# Minibinder variants against a Stutzerimonas stutzeri multi-sensor signal transduction histidine kinase

Target, possibly a single domain of the kinase: MLVGCLQDVTEQQRREARLEDAEAFTRGIIDALPLAIGVVDGNGRLITANQVWMAGGNAPAALSGCKSLDYLARCRAATGDGFDAGARLADGIEALLAGTGDPFVFGYEHGRDGQRRAYQSSALLMSTLTRQVLVVHELLPVRQPVAMA

Starting binder, 70 residues: PEDPDFDALSPAERRRYIARVRREIAALYRELRAAGRATPLEFVHFALREALRNPVRAREALRALLRRFR

Structure prediction before any mutation:
């Protein structure tokens, strides 16, 4: 009986270690992609973000770069002066959370220091039970940049 | 090559293995994206689901991605 108790604790500890390793491996995989990846909960808050998202390099700064933020409010606050991607994103995420929207994708351009870059943002509802939305931002590759006059 | 026994790897060996898998997955994504065989959303959604289902081995996750998007 005493041996069984020690084995039970060891089995519990081994299961916990395997779960931690699996979570670290999962994070490593999503950090390997050249994509800003985040998850928004039913309250519109960012609850998960990969390393690329936290670095802010694959989306306009207003649409990534922070974790545990009222993300929908941030996206709406970034809207204005011809930049409506934040409002489009927030509206789409709200529709997904409400069960009235479909997975979506849209492209947009955003300039910085005279350099216009093309981006693509997309989202889907991961689970109706947990009401979590997967959000992905991609900085699109430069195409045909030398089409001169 | 073969998937290593992840439980037997030292911390340094785990870091090297993860770095190699990262490069392979990034390369796969770029190939599929350029070929029009995957969207960012589809690839990420599937990868997250497979990683949660098969957390132990990187090559099994990579094989599942190849099977889904080939």
């Amino acid at each position: 009986m005493l041996v069984g108790c020690l084995q039970d604790v060891t089995e519990q500890q081994r299961r916990e270690a395997r779960l931690e390793d699996a979570e670290a491996f999962t994070r490593g995989i999503i950090d390997a992609l050249p994509l800003a990846i985040g998850v928004v909960d039913g309250n519109g808050r960012l609850i998960t973000a990969n390393q690329v998202w936290m670095a802010g390099g694959n989306a306009p700064a207003a649409l990534s770069g922070c974790k545990s933020l009222d993300y929908l409010a941030r996206c709406r606050a970034a809207t204005g002066d011809g930049f409506d991607a934040g409002a489009r994103l927030a509206d789409g995420i709200e529709a997904l959370l409400a069960g009235t929207g479909d997975p979506f994708v849209f492209g947009y351009e955003h300039g910085r220091d005279g350099q216009r870059r093309a981006y693509q943002s997309s989202a889907l509802l991961m689970s109706t039970l947990t009401r979590q939305v997967l959000v992905v931002h991609e900085l699109l590759p430069v195409r045909q940049p030398v089409a001169m006059a | 090559p073969e998937d290593p026994d992840f439980d037997a790897l030292s911390p340094a060996e785990r870091r090297r293995y993860i770095a190699r898998v990262r490069r392979e997955i990034a390369a796969l994504y770029r190939e599929l994206r350029a070929a029009g065989r995957a969207t960012p959303l589809e690839f990420v959604h599937f990868a997250l689901r497979e990683a949660l289902r098969n957390p132990v081995r990187a090559r099994e996750a990579l094989r599942a991605l190849l099977r889904r998007f080939r």

The site combined a helical stretch of the target (including Phe25, Thr26, Ile29 and Ile30), the Leu33–Pro34–Leu35 loop, and strands bearing Ile37, Leu124, Leu134 and Val136. Acidic target residues Asp21 and Glu138 flanked this mostly nonpolar surface. All structures and outcomes were computed, and none was confirmed by experiment.

Changes were made in the three-helix binder, and each design was compared with the best one so far, called the baseline.

## 1. A58P and A61V

In binder helix 3, Ala58 rested against target Phe25, while Ala61 had no consistent partner. The modelled interaction got stronger, and both changes were kept. Pro58 and Val61 both met the Phe25 ring, probably burying more of it, although their contributions were not separated.

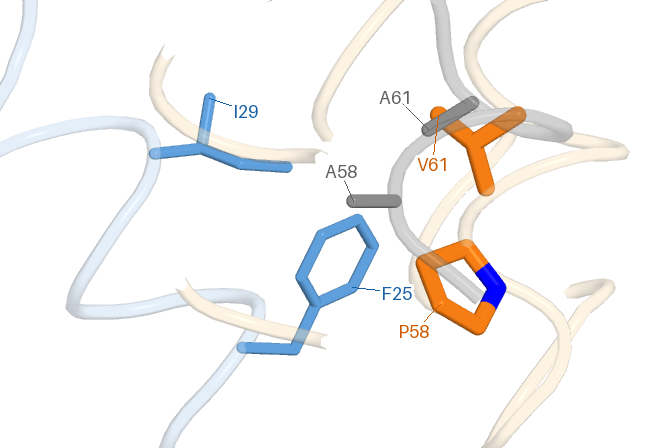
A58P and A61V near target Phe25 and Ile29, with old side chains gray, new ones orange and target residues blue. Dashes in these pictures mark polar contacts in a single prediction; some don't hold up in repeat predictions, and the text doesn't count them.

## 2. D7G

Binder loop residue Asp7 only grazed target Arg18. Predicted binding was essentially unchanged, so the baseline stayed. Gly7 made no lasting contact, suggesting that this position contributed little.

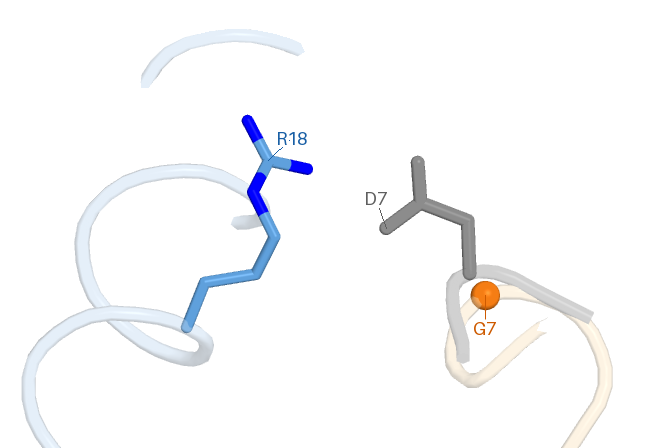
D7G beside target Arg18.

## 3. R14H and P55A

Arg14 in binder helix 1 formed a salt bridge with target Asp21, and binder loop residue Pro55 touched target Ala22. This design was a better predicted binder and became the baseline. Ala55 preserved the loop contact, whereas His14 had no steady partner. The contacts did not explain the gain.

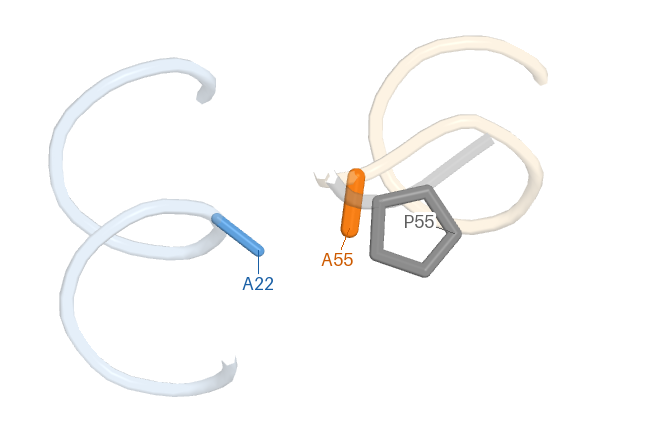
P55A beside target Ala22.

## 4. P58F

Binder Pro58 lay against target Phe25. With phenylalanine there, the modelled interaction weakened, and the change was dropped. Phe58 still reached Phe25, but binder Ala51 and Ala55 lost target Thr26 and Ala22, respectively. The bulky ring may have propped this end of the binder away from the target helix.

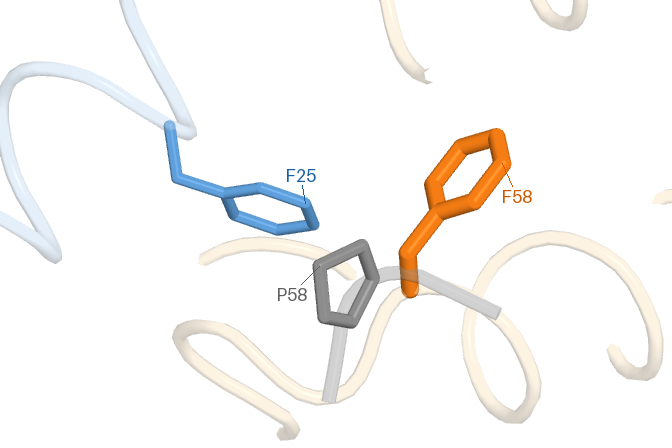
P58F beside target Phe25.

## 5. R22A

Arg22 in binder helix 1 stretched across target Phe25, Gly28 and Ile29. Shortening it was expected to enhance affinity, and the change entered the baseline.

Binder Ala22 still touched target Gly28 and Ile29. Binder His14, Ile25 and Ala26 gained contacts with target Asp21, Phe25 and Leu33, respectively, while binder Leu48 lost target Leu134 and binder Ala51 lost target Thr26. A small side chain opposite a glycine plausibly let helix 1 settle closer.

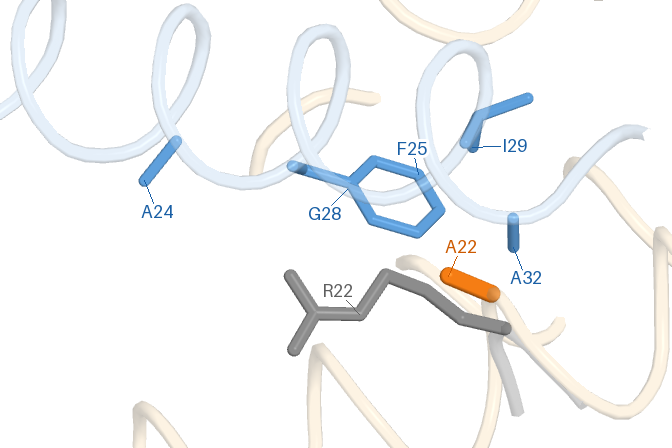
R22A among target Phe25, Gly28, Ile29 and Ala32.

## 6. L48I

Leu48 in binder helix 2 contacted target Ile30. The modelled interaction held level, and leucine was retained. Ile48 touched target Thr26 as well as Ile30, binder Ala51 regained Thr26, and binder Tyr29 hydrogen-bonded to target Glu138. Either isomer seemed to suit this nonpolar patch.

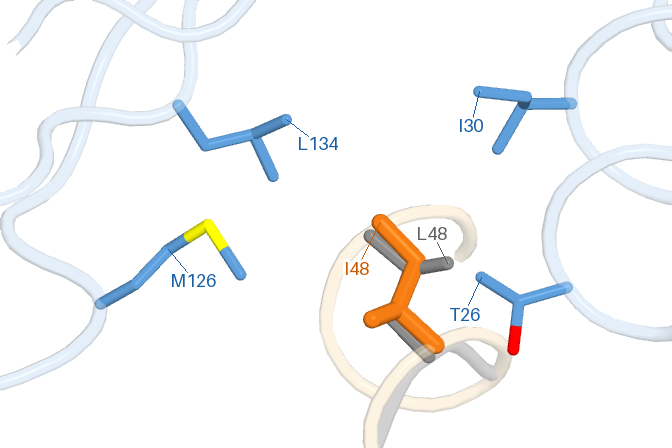
L48I near target Thr26, Ile30, Met126 and Leu134.

## 7. H14R and E60R

Binder His14 now leaned on target Asp21, while Glu60 in helix 3 had no regular target contact. Expected affinity stayed about the same, and neither change was adopted. Arg14 restored the salt bridge, and Arg60 remained unengaged. Binder Arg15 and Ile18 also reached target Ala24 and Asp21, respectively. The bridge may have been too exposed to water to add much.

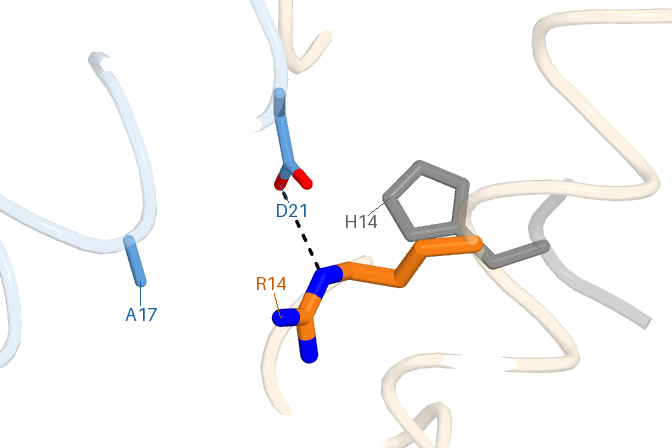
H14R near target Ala17 and Asp21.

## 8. A26I and A47S

Ala26 in binder helix 1 sat against target Ala32 and Leu33, and Ala47 in helix 2 brushed target Ile29. The pair made a poorer predicted binder and was discarded.

Ile26 added target Ile29, but Ser47 had no stable contact. Binder Ala22 lost target Gly28 and Ile29, and binder Phe43 lost target Leu33. Crowding by isoleucine or a hydroxyl in nonpolar surroundings could have been responsible.

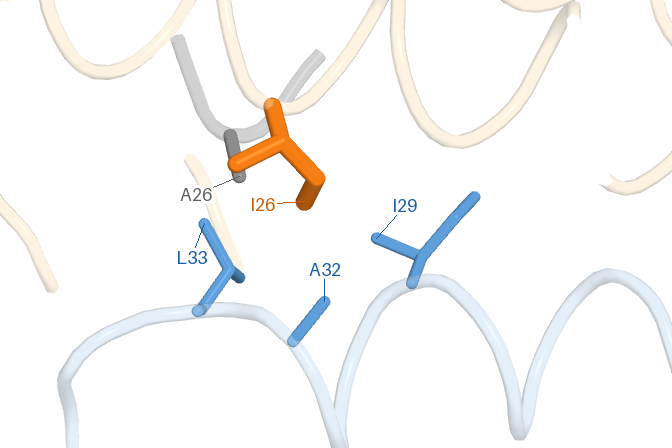
A26I near target Ile29, Ala32 and Leu33.

## 9. H14F

The imidazole of binder His14 touched target Asp21. Phenylalanine made no appreciable difference to predicted binding, so histidine stayed. Phe14 kept the contact, and binder Tyr29 gained a hydrogen bond to target Glu138. Polarity appeared unnecessary at binder position 14.

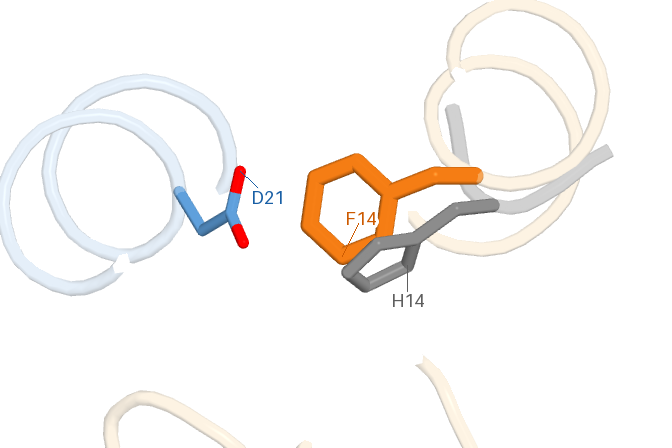
H14F beside target Asp21.

## 10. F43I and A47L

In binder helix 2, Phe43 pressed on target Leu33 and Ala47 skimmed target Ile29. Together the changes were expected to reduce affinity and were not kept. Leu47 engaged Ile29, but Ile43 fell short of the target. Binder Ala26 also lost Leu33, and binder Leu48 traded target Ile30 for Leu134. Redistributing the bulk probably disturbed the central packing.

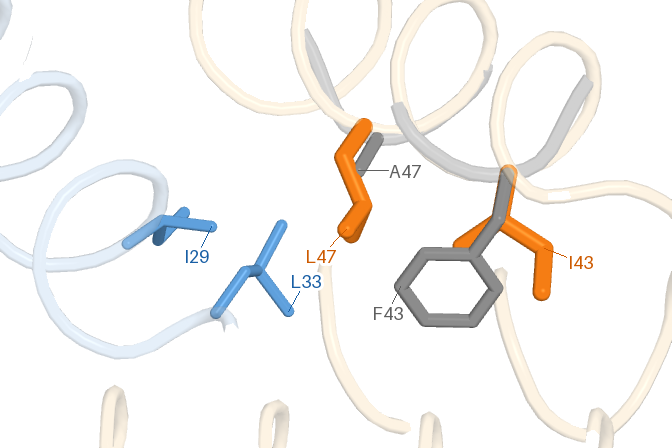
F43I and A47L near target Ile29 and Leu33.

## 11. A26F and Y29M

On binder helix 1, Ala26 met target Ala32 and Leu33, while Tyr29 spanned target Leu33, Pro34 and Leu35. The modelled interaction became much weaker, leaving the baseline in place.

Phe26 touched Leu33 and Pro34, while Met29 held only Leu33 and Leu35. Binder Phe43 lost Leu33, and target Val136 switched from binder Val44 to Leu41. Moving the aromatic ring along the helix likely spoiled the fit around the target loop, though neither change was tried alone.

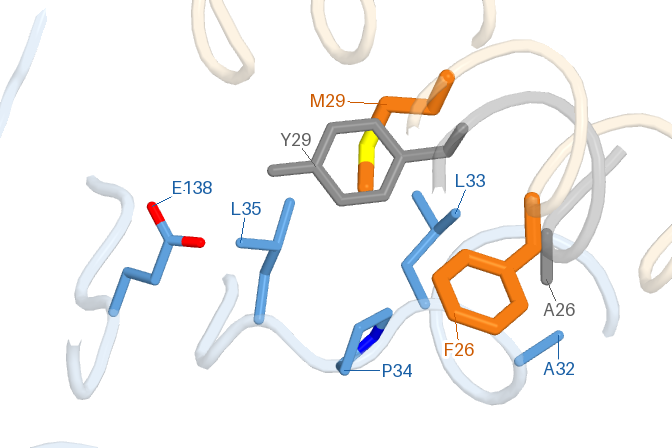
A26F and Y29M near target Ala32, Leu33, Pro34 and Leu35.

## 12. F43L and L52M

Binder Phe43 covered target Leu33, and Leu52, farther along helix 2, just reached target Thr26. A poorer predicted binder resulted, and it was set aside. Met52 settled against Thr26, but Leu43 had no persistent contact and binder Val44 lost target Val136. As in design 10, a smaller aliphatic side chain seemed unable to replace the ring.

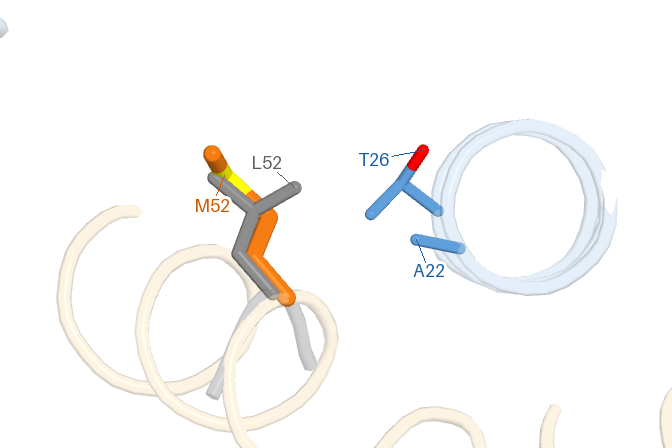
L52M near target Ala22 and Thr26.

## 13. F43D and A51L

Binder Phe43 and Ala51, both in helix 2, contacted target Leu33 and Phe25, respectively. Expected affinity fell sharply, and both changes were rejected. The binder could not be placed reliably, so no new contacts could be read. Burying a charge beside Leu33 would probably be costly, and Leu51 may have added crowding.

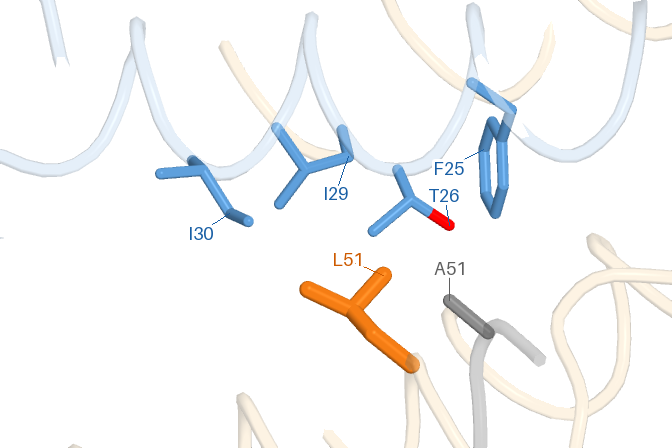
A51L near target Phe25, Thr26, Ile29 and Ile30.

## 14. P40Y

Early in binder helix 2, Pro40 nestled against target Leu35. This single change gave a far poorer predicted binder and was dropped.

Tyr40 touched target Leu35, Gln120, Ser122, Val136 and Glu138, and hydrogen-bonded to the backbone of target Gln120 and Ser121. However, binder Leu41 lost target Ala123 and Leu134, and binder Phe43 lost target Leu33. The ring apparently acted as a wedge, making its own contacts at its neighbours' expense.

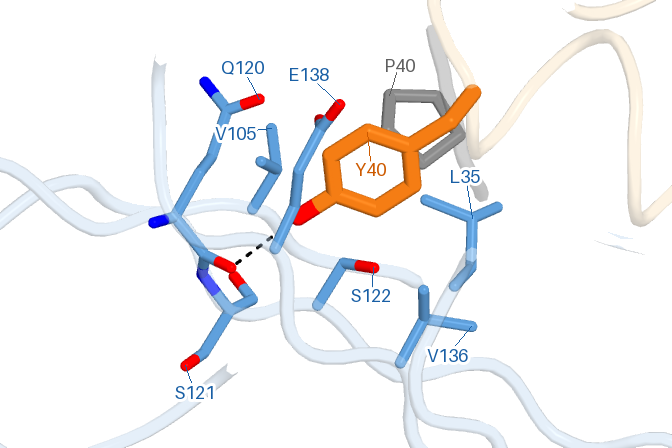
P40Y among target Leu35, Gln120, Ser121, Ser122, Val136 and Glu138.

## 15. R33T and P58F

Arg33 in binder helix 1 formed a salt bridge with target Glu138, and binder Pro58 touched target Phe25. The modelled interaction got weaker, so the baseline stood. Thr33 had no steady partner, Phe58 met target Asp21 and Phe25, and binder Ala26 and Phe43 both lost target Leu33. Because P58F had been unfavorable alone, the cost of removing the bridge remained uncertain.

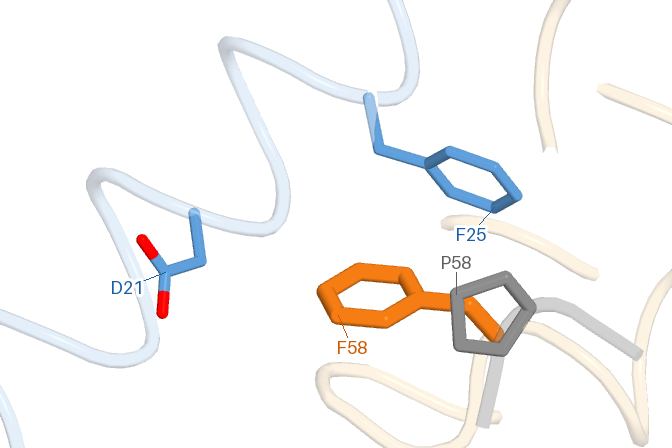
P58F near target Asp21 and Phe25.

## 16. A26T and Y29T

Binder Ala26 adjoined target Ala32 and Leu33, and binder Tyr29 lay along the target loop from Leu33 to Leu35. The threonines were expected to reduce affinity greatly and were not carried forward. Thr26 kept only Ala32 and Thr29 only Leu33, while binder Ala22 lost target Gly28 and Ile29. Reduced loop coverage was a likely cause, perhaps compounded by threonine's low helix propensity.

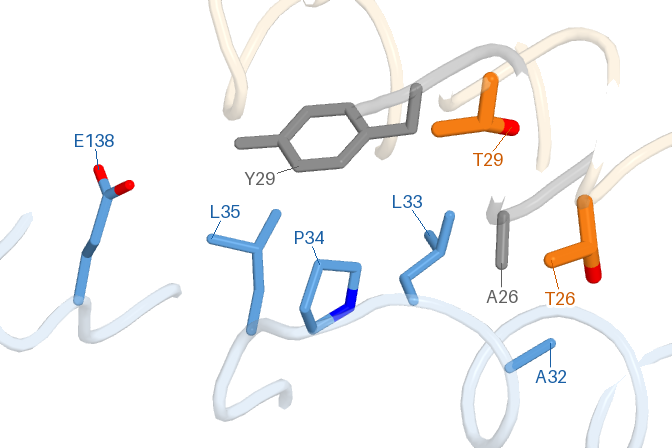
A26T and Y29T near target Ala32, Leu33, Pro34 and Leu35.

## 17. H14K and R30V

In binder helix 1, His14 contacted target Asp21 and Arg30 contacted target Pro34. The design was a comparable predicted binder and did not replace the baseline. Lys14 formed a salt bridge with Asp21, Val30 kept Pro34, and binder Leu48 and Leu52 gained target Thr26. Neither changed position seemed to depend on charge.

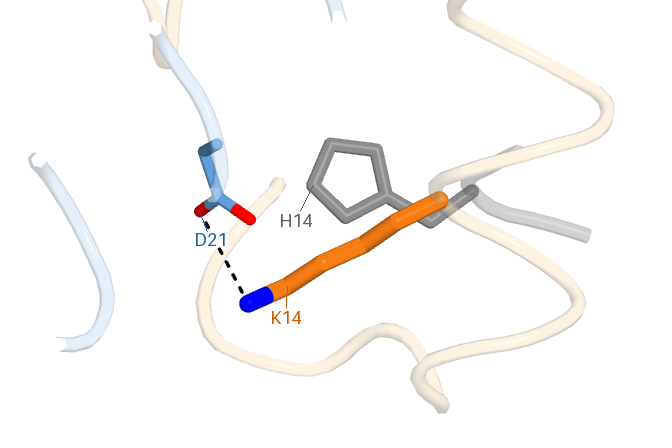
H14K beside target Asp21.

## The best design and what the target favors

Design 5, carrying R14H, R22A, P55A, A58P and A61V, ranked highest. It was a far better predicted binder than the start, with a confidently modelled interface.

Final sequence: PEDPDFDALSPAEHRRYIARVAREIAALYRELRAAGRATPLEFVHFALREALRNAVRPREVLRALLRRFR

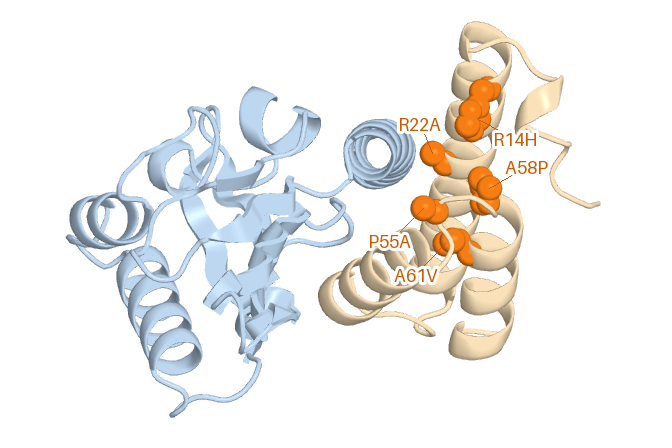
The final complex, with the target pale blue, the binder pale orange and side chains that differ from the start as orange spheres.

The predictions favored aromatic residues at binder positions 29 and 43, with tyrosine along the target's Leu33–Leu35 loop and phenylalanine on Leu33, although both were only replaced alongside other changes. They also favored compact binder residues where the chains came close: alanine at 22 and probably 26, proline at 40, and Pro58 with Val61 against target Phe25.

Binder Leu41, Val44 and His45 covered the target strands but were never varied, and the value of binder Arg33 opposite target Glu138 was unresolved. Binder position 48 accepted leucine or isoleucine, while 14 and 30 tolerated both charged and nonpolar side chains.

The predictions disfavored large rings at binder positions 40 and 58, along with designs that enlarged Ala26 or removed the ring at 29 or 43. Overall, they favored close nonpolar packing around target Phe25, Ile29 and Leu33 over extra contacts that displaced it.